Designing a minibinder for an IS110 family transposase

The target is an IS110 family transposase from Enemella evansiae, possibly just one domain of it.

Target sequence: MMTTNHATPQDPTPVVAGVDTHQRTHHAVVLTETGVLLADREFPVSRAGYAALVDWVVGHGPITAIGVESTGSYGAGLTVHLLSAGIEVLEVSGQEKTTR

Starting binder: DEYIEIVWQRFPGGEPRLILKLRRSGRRLSKERVQRILDELLELAEEVAERFGKTIDEVMSVRREGDDLIIEVLFAEEIFERLRR

Here is the predicted structure of the unmutated complex.
Amino acid sequence: MMTTNHATPQDPTPVVAGVDTHQRTHHAVVLTETGVLLADREFPVSRAGYAALVDWVVGHGPITAIGVESTGSYGAGLTVHLLSAGIEVLEVSGQEKTTR
Amino acid sequence: DEYIEIVWQRFPGGEPRLILKLRRSGRRLSKERVQRILDELLELAEEVAERFGKTIDEVMSVRREGDDLIIEVLFAEEIFERLRR
């Protein structure tokens, strides 16, 4: 018997993602909130690539947050994209220019 | 609810820059308006990057200062005129 209140098999498990950023590609890893690895994939550095990354992560479950590791400041474009999509972004790297 | 305020800054006397501050305090902005502004900024940065043979990340940087998220954009003259509309 199936009821509308039987939510366990139909409740999507939230996911988190971590992104290792590079000049021309970003490598994304999707995990459960408890740290179980679900998948990994590379995406090009472009607005289309950022959208594909988000679509890919959403395919695994609702997004809790995406962590962006900005090695050498390659994470700015992805960070702005994620914010424009209403996604919580974790760990924006501090390789920045100081304004005065 | 969280509200993000965008603060427009321009610094004369050095290289031209556009600085947008996304602030959690102060005025209430709808999430939709903030999201549209960020999406347009990213679109313009990609367009400028293509024009000058750069990557998006060579045109734009992001850092956190306290409760503010600071977005800096290079080649600011082109982007600044587009965003002022």

Every structure and outcome here is a computer prediction, not a laboratory measurement.

Q: Is the binder mutant Asp57→Trp/Arg63→Tyr/Glu72→Gln harmful or helpful against the reference, the best design so far? Only the loop residue Asp57 has steady contacts, touching target Tyr74 and hydrogen-bonding to the backbone of Ala76 and Gly77.

A: Harmful, the prediction says. Trp57 reaches target Gln23, Ser73 and Tyr74 but loses both original hydrogen bonds. Those backbone groups lie at the start of a helix, which probably suits a small, negative side chain.

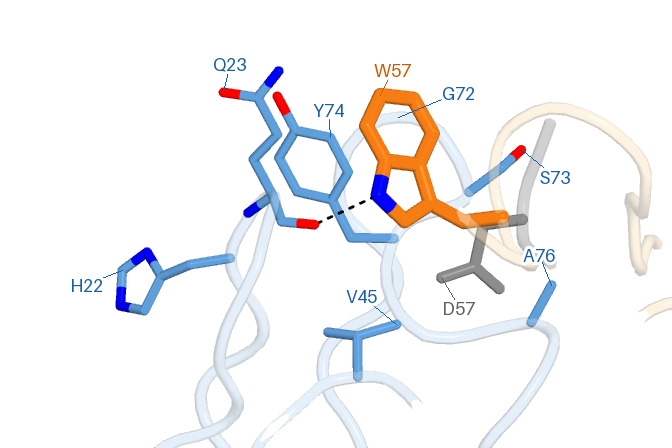
Asp57→Trp near target Gln23, Ser73 and Tyr74, with the old side chain gray, the new one orange and the target blue. Each close-up shows one of several predicted models, with close polar atoms joined by dashes; the text counts only contacts that most of the models share.

Q: Would you keep or drop Leu38→Phe/Asp39→Gly/Ile56→Met? On the binder's helix, Leu38 meets target Val80, Leu83 and Ser84, and Asp39 pairs with Arg47. The loop residue Ile56 rests on target Ser46 and Tyr50.

A: Drop it; predicted binding suffers. Phe38 keeps the same partners, but the salt bridge goes, Met56 only grazes Tyr50, and binder Glu46 loses its hydrogen bond to target Arg47. A looser hold on this patch may explain it.

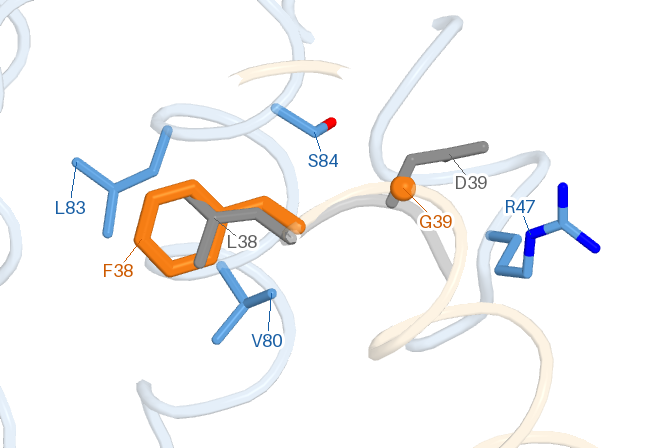
Leu38→Phe and Asp39→Gly with target Arg47, Val80, Leu83 and Ser84.

Q: Does Phe11→Gln/Glu43→Trp/Met60→Phe favour or disfavour binding? Phe11 is off the interface, helical Glu43 touches target Arg47, and Met60, on a strand, covers target Ala76 and Val80.

A: It disfavours binding in the model. Trp43 still touches Arg47 and Phe60 adds target Gly77, while binder Asp39 loses its salt bridge. The rings may be too bulky, but the contacts give no clear cause.

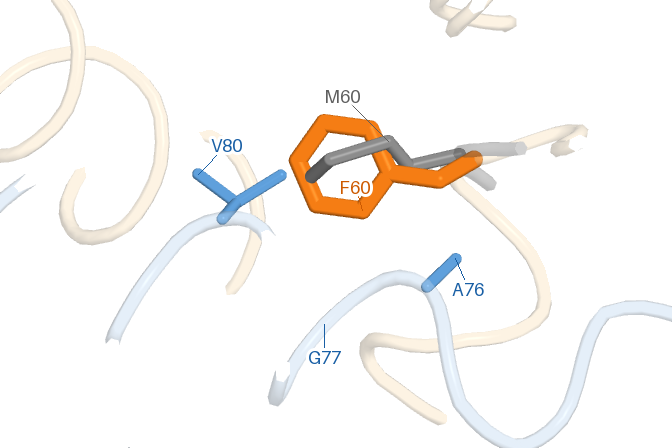
Met60→Phe with target Ala76, Gly77 and Val80.

Q: How does Leu38→Asp/Leu42→Phe/Glu46→Tyr/Glu72→Asp compare with the reference? Leu38 lies on target Val80, Leu83 and Ser84, and Leu42 among Arg47, Tyr50, Gly77 and His81. Further along the helix, Glu46 binds target Arg47 by a salt bridge and a backbone hydrogen bond. Glu72 has no partner.

A: It falls far short in predicted affinity, and no reliable complex emerges. Putting a charge against a greasy patch while removing a salt bridge could both be costly.

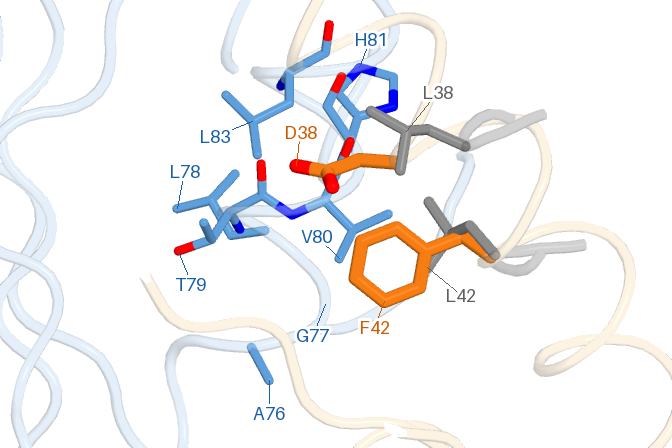
Leu42→Phe and Leu38→Asp, overlaid on the reference pose, with target Gly77, Val80, His81 and Leu83.

Q: If the binder carried Val34→Ala/Glu43→Arg/Met60→Leu/Arg63→Tyr, would binding get stronger? Glu43 touches target Arg47, Met60 covers Ala76 and Val80, and the other two make no steady contact.

A: Yes, it is predicted to strengthen, and this becomes the reference with all four mutations. Arg43 still lies against Arg47, Leu60 keeps Val80, Tyr63 brushes target Gly94, and binder Leu69 gains target Val92. Leucine may fit more neatly, though no mutation can be credited alone. The Asp39 salt bridge disappears, so it seems dispensable.

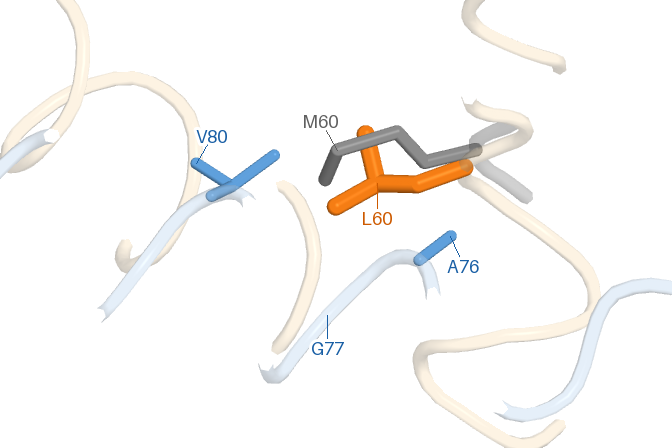
Met60→Leu with target Ala76, Gly77 and Val80.

Q: Is Arg17→Gln/Leu42→Phe/Tyr63→Glu/Leu69→Ile harmful or helpful? Leu42 sits among target Arg47, Tyr50, Gly77 and His81. On the strands, Tyr63 brushes target Gly94, Leu69 meets Val92, and Arg17 has no partner.

A: Very harmful, by prediction. Phe42 adds target Val80, Ile69 switches to Leu83, and Glu63 loses contact. Binder Leu38 also leaves Val80 and Ile56 leaves target Ser46, suggesting that the ring crowds its neighbours.

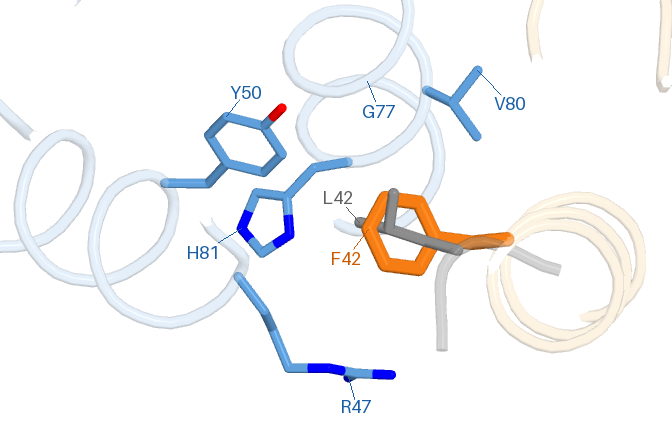
Leu42→Phe with target Arg47, Tyr50, Gly77, Val80 and His81.

Q: Would you keep or drop Trp8→Leu/Arg24→Asp/Gln35→Met? Only Gln35, on the helix, has a steady partner, target Ser84.

A: Keep it; predicted binding improves, and all three mutations enter the reference. Met35 spreads over target Ser84, Ala85 and Gly86, where a flexible, nonpolar chain plausibly covers the end of a helix well. Leu8 and Asp24 stay off the interface, though they could help indirectly.

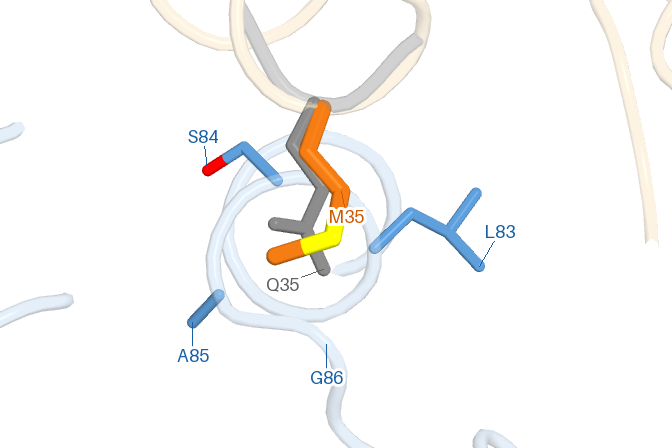
Gln35→Met with target Leu83, Ser84, Ala85 and Gly86.

Q: Does Ser25→Val/Arg43→Glu/Leu60→Ile/Val62→Ala favour or disfavour binding? Arg43 touches target Arg47, the strand residues Leu60 and Val62 meet Val80 and Ala76 respectively, and Ser25 has no partner.

A: It strongly disfavours modelled binding. Ile60 adds Ala76, Ala62 keeps it, and binder Asp39 regains its salt bridge to Arg47. But binder Glu46 loses its own bridge and Ile71 leaves Val80, perhaps the more valuable contacts.

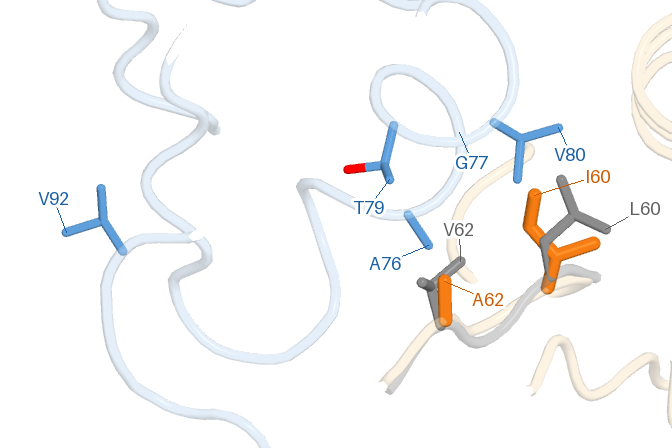
Val62→Ala and Leu60→Ile with target Ala76, Thr79 and Val80.

Q: How does Met35→Leu/Asp57→Glu/Val62→Leu/Leu69→Ala compare with the reference? Met35 covers target Ser84 to Gly86, Asp57 bonds to the Ala76 and Gly77 backbone, Val62 meets Ala76, and Leu69 grazes Leu83.

A: Its predicted affinity falls far short. Glu57 keeps those bonds and adds one to target Tyr50, but the binder shifts, Leu60 leaves target Val80, and Leu35 retains only Ser84. The longer side chains at 57 and 62 may push the binder out of place.

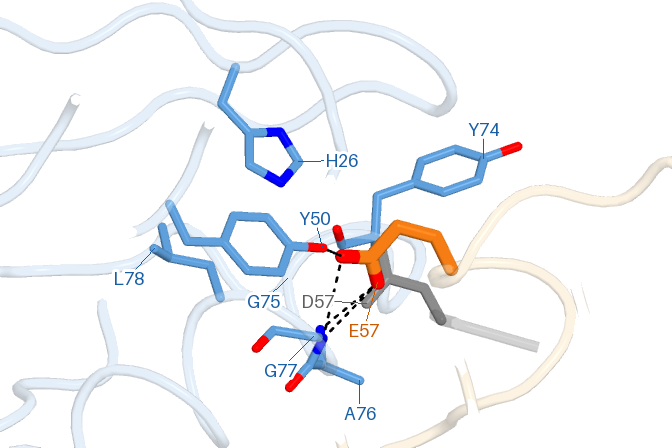
Asp57→Glu with target His26, Tyr50, Tyr74, Ala76 and Gly77.

Q: If the binder carried Leu22→His/Ile56→Leu/Arg64→Gln, would binding get stronger? Ile56 rests on target Ser46 and Tyr50. Of the two strand residues, Leu22 skims target Leu83 and Arg64 has no steady partner.

A: No, it is predicted to weaken greatly. Leu56 keeps only Tyr50, and neighbouring Asp57 loses its bond to target Ala76. Isoleucine's branching may position this loop, although the polar His22 could also unsettle the fold.

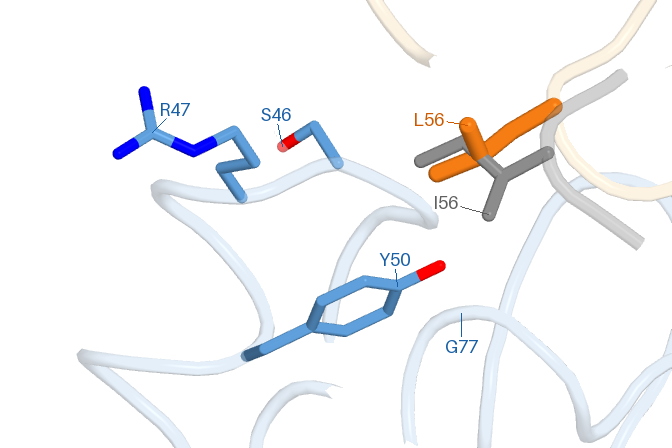
Ile56→Leu with target Ser46, Arg47, Tyr50 and Gly77.

Q: Is Leu42→His/Ile56→Asn/Asp57→Tyr/Val62→Phe harmful or helpful? Leu42 and Ile56 share target Tyr50, Asp57 bonds to the Ala76 and Gly77 backbone, and Val62 touches Ala76.

A: Very harmful, apparently; the model cannot place the binder with confidence. Two nonpolar contacts turn polar and two small residues become rings, so several causes are plausible.

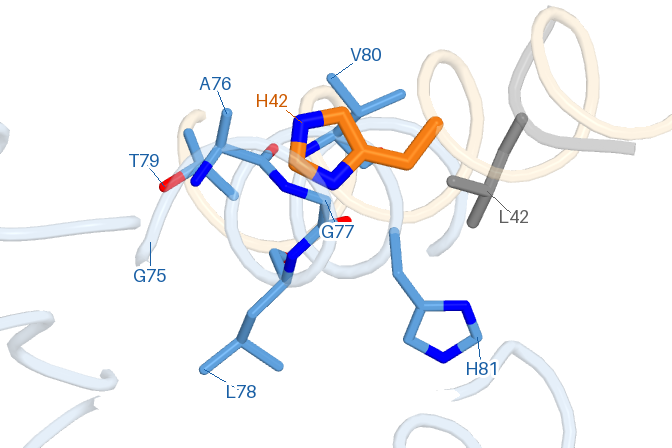
Leu42→His, overlaid on the reference pose, with target Gly77, Val80 and His81.

Q: Would you keep or drop Arg43→Leu/Ile56→Val/Asp57→Lys? Arg43 touches target Arg47, Ile56 meets Ser46 and Tyr50, and Asp57 bonds to the Ala76 and Gly77 backbone.

A: Drop it; predicted binding suffers badly, leaving no trustworthy pose. Lysine's side chain cannot accept hydrogen bonds as aspartate's does, and its positive charge probably suits the start of a helix poorly.

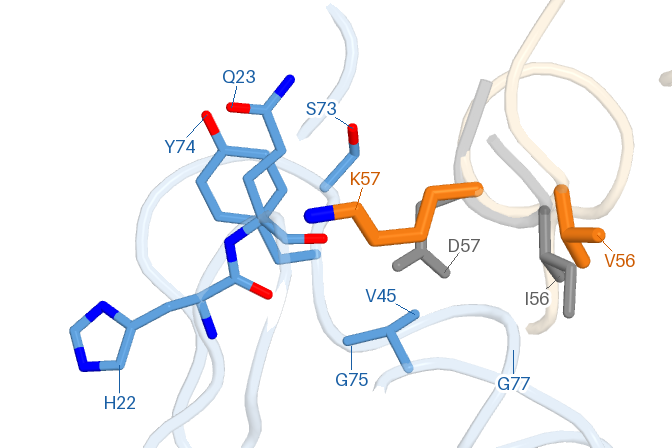
Asp57→Lys and Ile56→Val, overlaid on the reference pose, with target Val45, Tyr74 and Gly77.

Q: Does Glu46→Arg/Leu60→Met/Ser61→Val/Tyr63→Glu favour or disfavour binding? Glu46 grips target Arg47 and Leu60 meets Val80. Along the strand, Ser61 grazes target Ala76 and Tyr63 brushes Gln95 and Glu96.

A: It strongly disfavours predicted binding, and the placement becomes uncertain. A likely contributor is the charge reversal, which sets binder Arg46 against target Arg47.

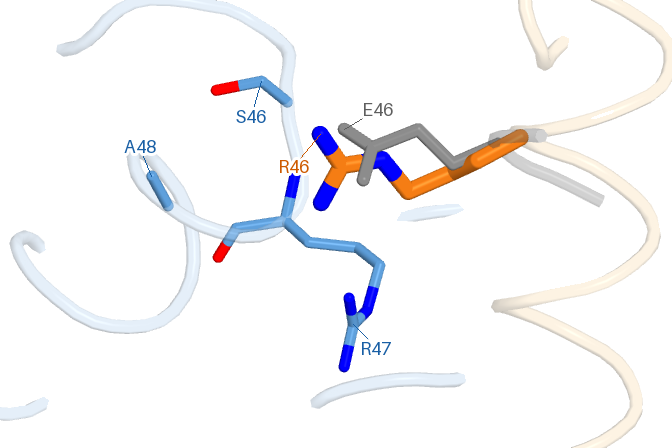
Glu46→Arg, overlaid on the reference pose, with target Ser46, Arg47 and Ala48.

Q: How does Met35→Ala/Asp39→Lys/Leu42→Met/Glu46→Phe compare with the reference? Along the helix, Met35 covers target Ser84 to Gly86, Asp39 grazes Arg47 and Ser84, Leu42 meets Arg47, Tyr50, Gly77 and His81, and Glu46 grips Arg47.

A: It falls far short in computed affinity. Lys39 bonds to the Ser84 backbone, but Ala35 keeps only Ser84 and Met42 loses Arg47 and Tyr50. Phe46 touches both without any polar bonds, and binder Ile56 leaves target Ser46 and Tyr50. Aromatic packing seems a poor substitute for the glutamate's grip.

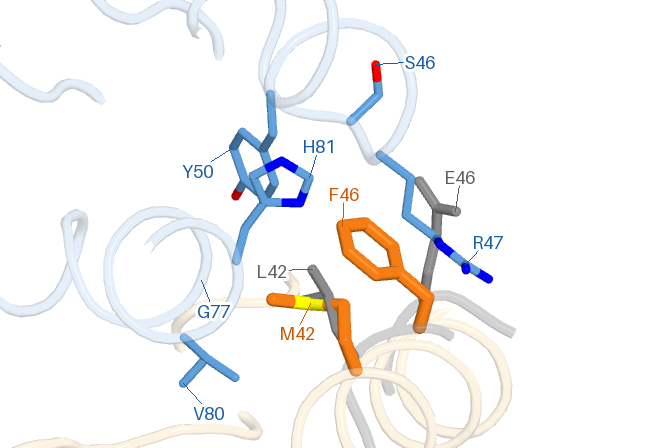
Leu42→Met and Glu46→Phe with target Ser46, Arg47, Tyr50, Val80 and His81.

Q: If the binder carried Leu22→Val/Leu42→Phe/Val62→Ile, would binding get stronger? Leu22 skims target Leu83, Leu42 sits among Arg47, Tyr50, Gly77 and His81, and Val62 touches Ala76.

A: No, the model expects it to weaken sharply. Phe42 adds target Val80 and Ile62 adds Thr79, but binder Leu38 again leaves Val80, Arg43 leaves target Arg47, and Glu46 loses its backbone hydrogen bond. Extra bulk appears to cost contacts along the helix.

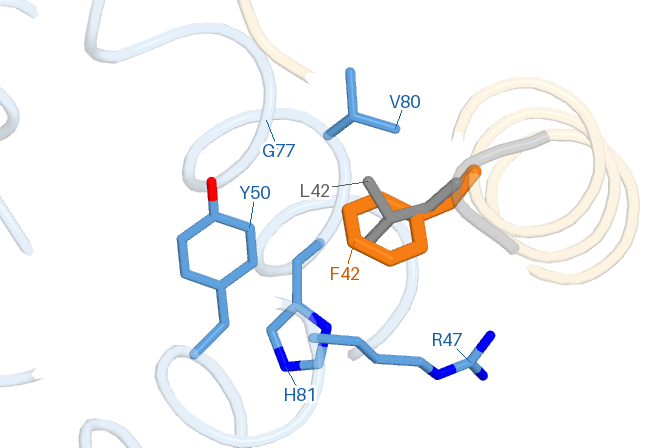
Leu42→Phe with target Arg47, Tyr50, Gly77, Val80 and His81.

Q: Is Glu46→Tyr/Ile56→Leu/Leu60→Tyr harmful or helpful? Glu46 grips target Arg47, Ile56 rests on Ser46 and Tyr50, and Leu60 meets Val80.

A: Very harmful in the prediction, which finds no dependable arrangement. Tyr46 cannot form the salt bridge, and Tyr60 may be too large for the space beside Val80.

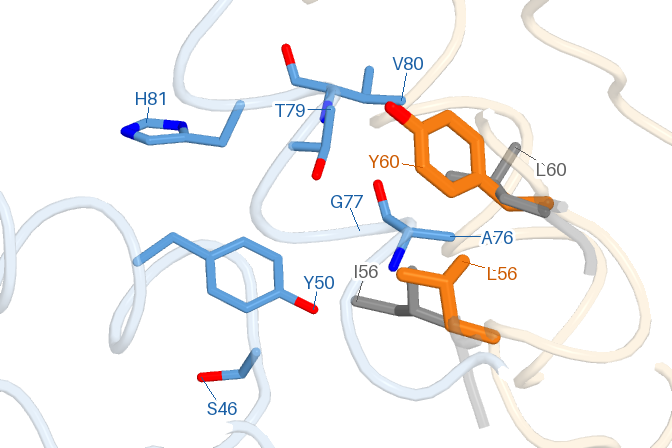
Ile56→Leu and Leu60→Tyr, overlaid on the reference pose, with target Ser46, Tyr50, Ala76 and Val80.

Q: Would you keep or drop Glu32→Arg/Arg33→Glu/Met35→Lys/Leu60→Met? The first two are helix residues without partners, Met35 covers target Ser84 to Gly86, and Leu60 meets Val80.

A: Drop it; predicted binding suffers. Met60 regains target Ala76, while position 35 is left with only a backbone hydrogen bond to Ser84. The lost nonpolar cover may matter, as may undoing Leu60.

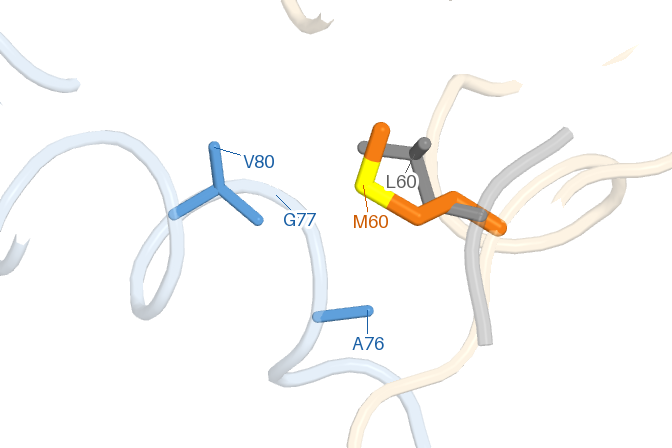
Leu60→Met with target Ala76, Gly77 and Val80.

Q: Does Glu46→Ser/Ile56→Val/Leu60→Gly favour or disfavour binding? Glu46 grips target Arg47, Ile56 meets Ser46 and Tyr50, and Leu60 touches Val80.

A: It strongly disfavours modelled binding, and no convincing complex forms. All three side chains shrink, presumably sacrificing both the salt bridge and nonpolar packing.

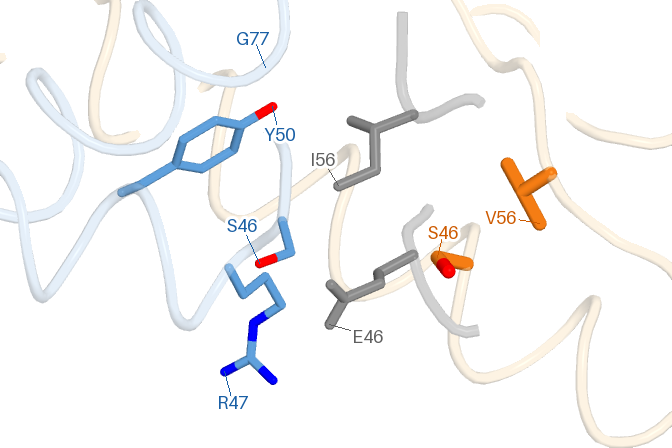
Ile56→Val and Glu46→Ser, overlaid on the reference pose, with target Ser46, Arg47 and Tyr50.

The best design carries Trp8→Leu/Arg24→Asp/Val34→Ala/Gln35→Met/Glu43→Arg/Met60→Leu/Arg63→Tyr. It is predicted to bind far better than the start, with a confidently modelled interface.

Final binder: DEYIEIVLQRFPGGEPRLILKLRDSGRRLSKERAMRILDELLRLAEEVAERFGKTIDEVLSVYREGDDLIIEVLFAEEIFERLRR

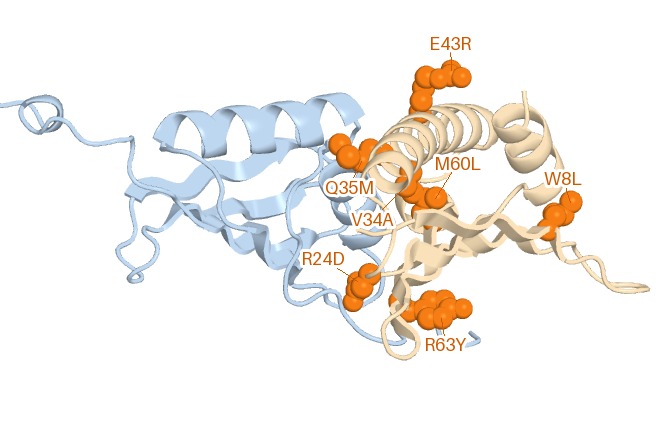
The final complex, with the target pale blue, the binder pale orange and side chains that differ from the start as orange spheres.

What does this target want? Since mutations always came in groups, each preference is an inference. The predictions favour two acidic anchors on the binder: Glu46 against target Arg47, and the short Asp57 against the backbone of target Ala76 and Gly77.

Around them, they favour medium-sized nonpolar side chains. Binder Leu42 sits between target Tyr50, Gly77 and His81, Ile56 on Ser46 and Tyr50, Leu38, Leu60 and Ile71 around Val80, and Val62 on Ala76. At the edges, binder Met35 covers target Ser84 to Gly86, and Arg43 lies along Arg47.

The predictions argue against replacing either anchor, putting rings at binder positions 42 or 60, making the nonpolar contacts polar, or reshaping residues 56 and 62. A new contact is of little use when it displaces the ones already holding the binder in place.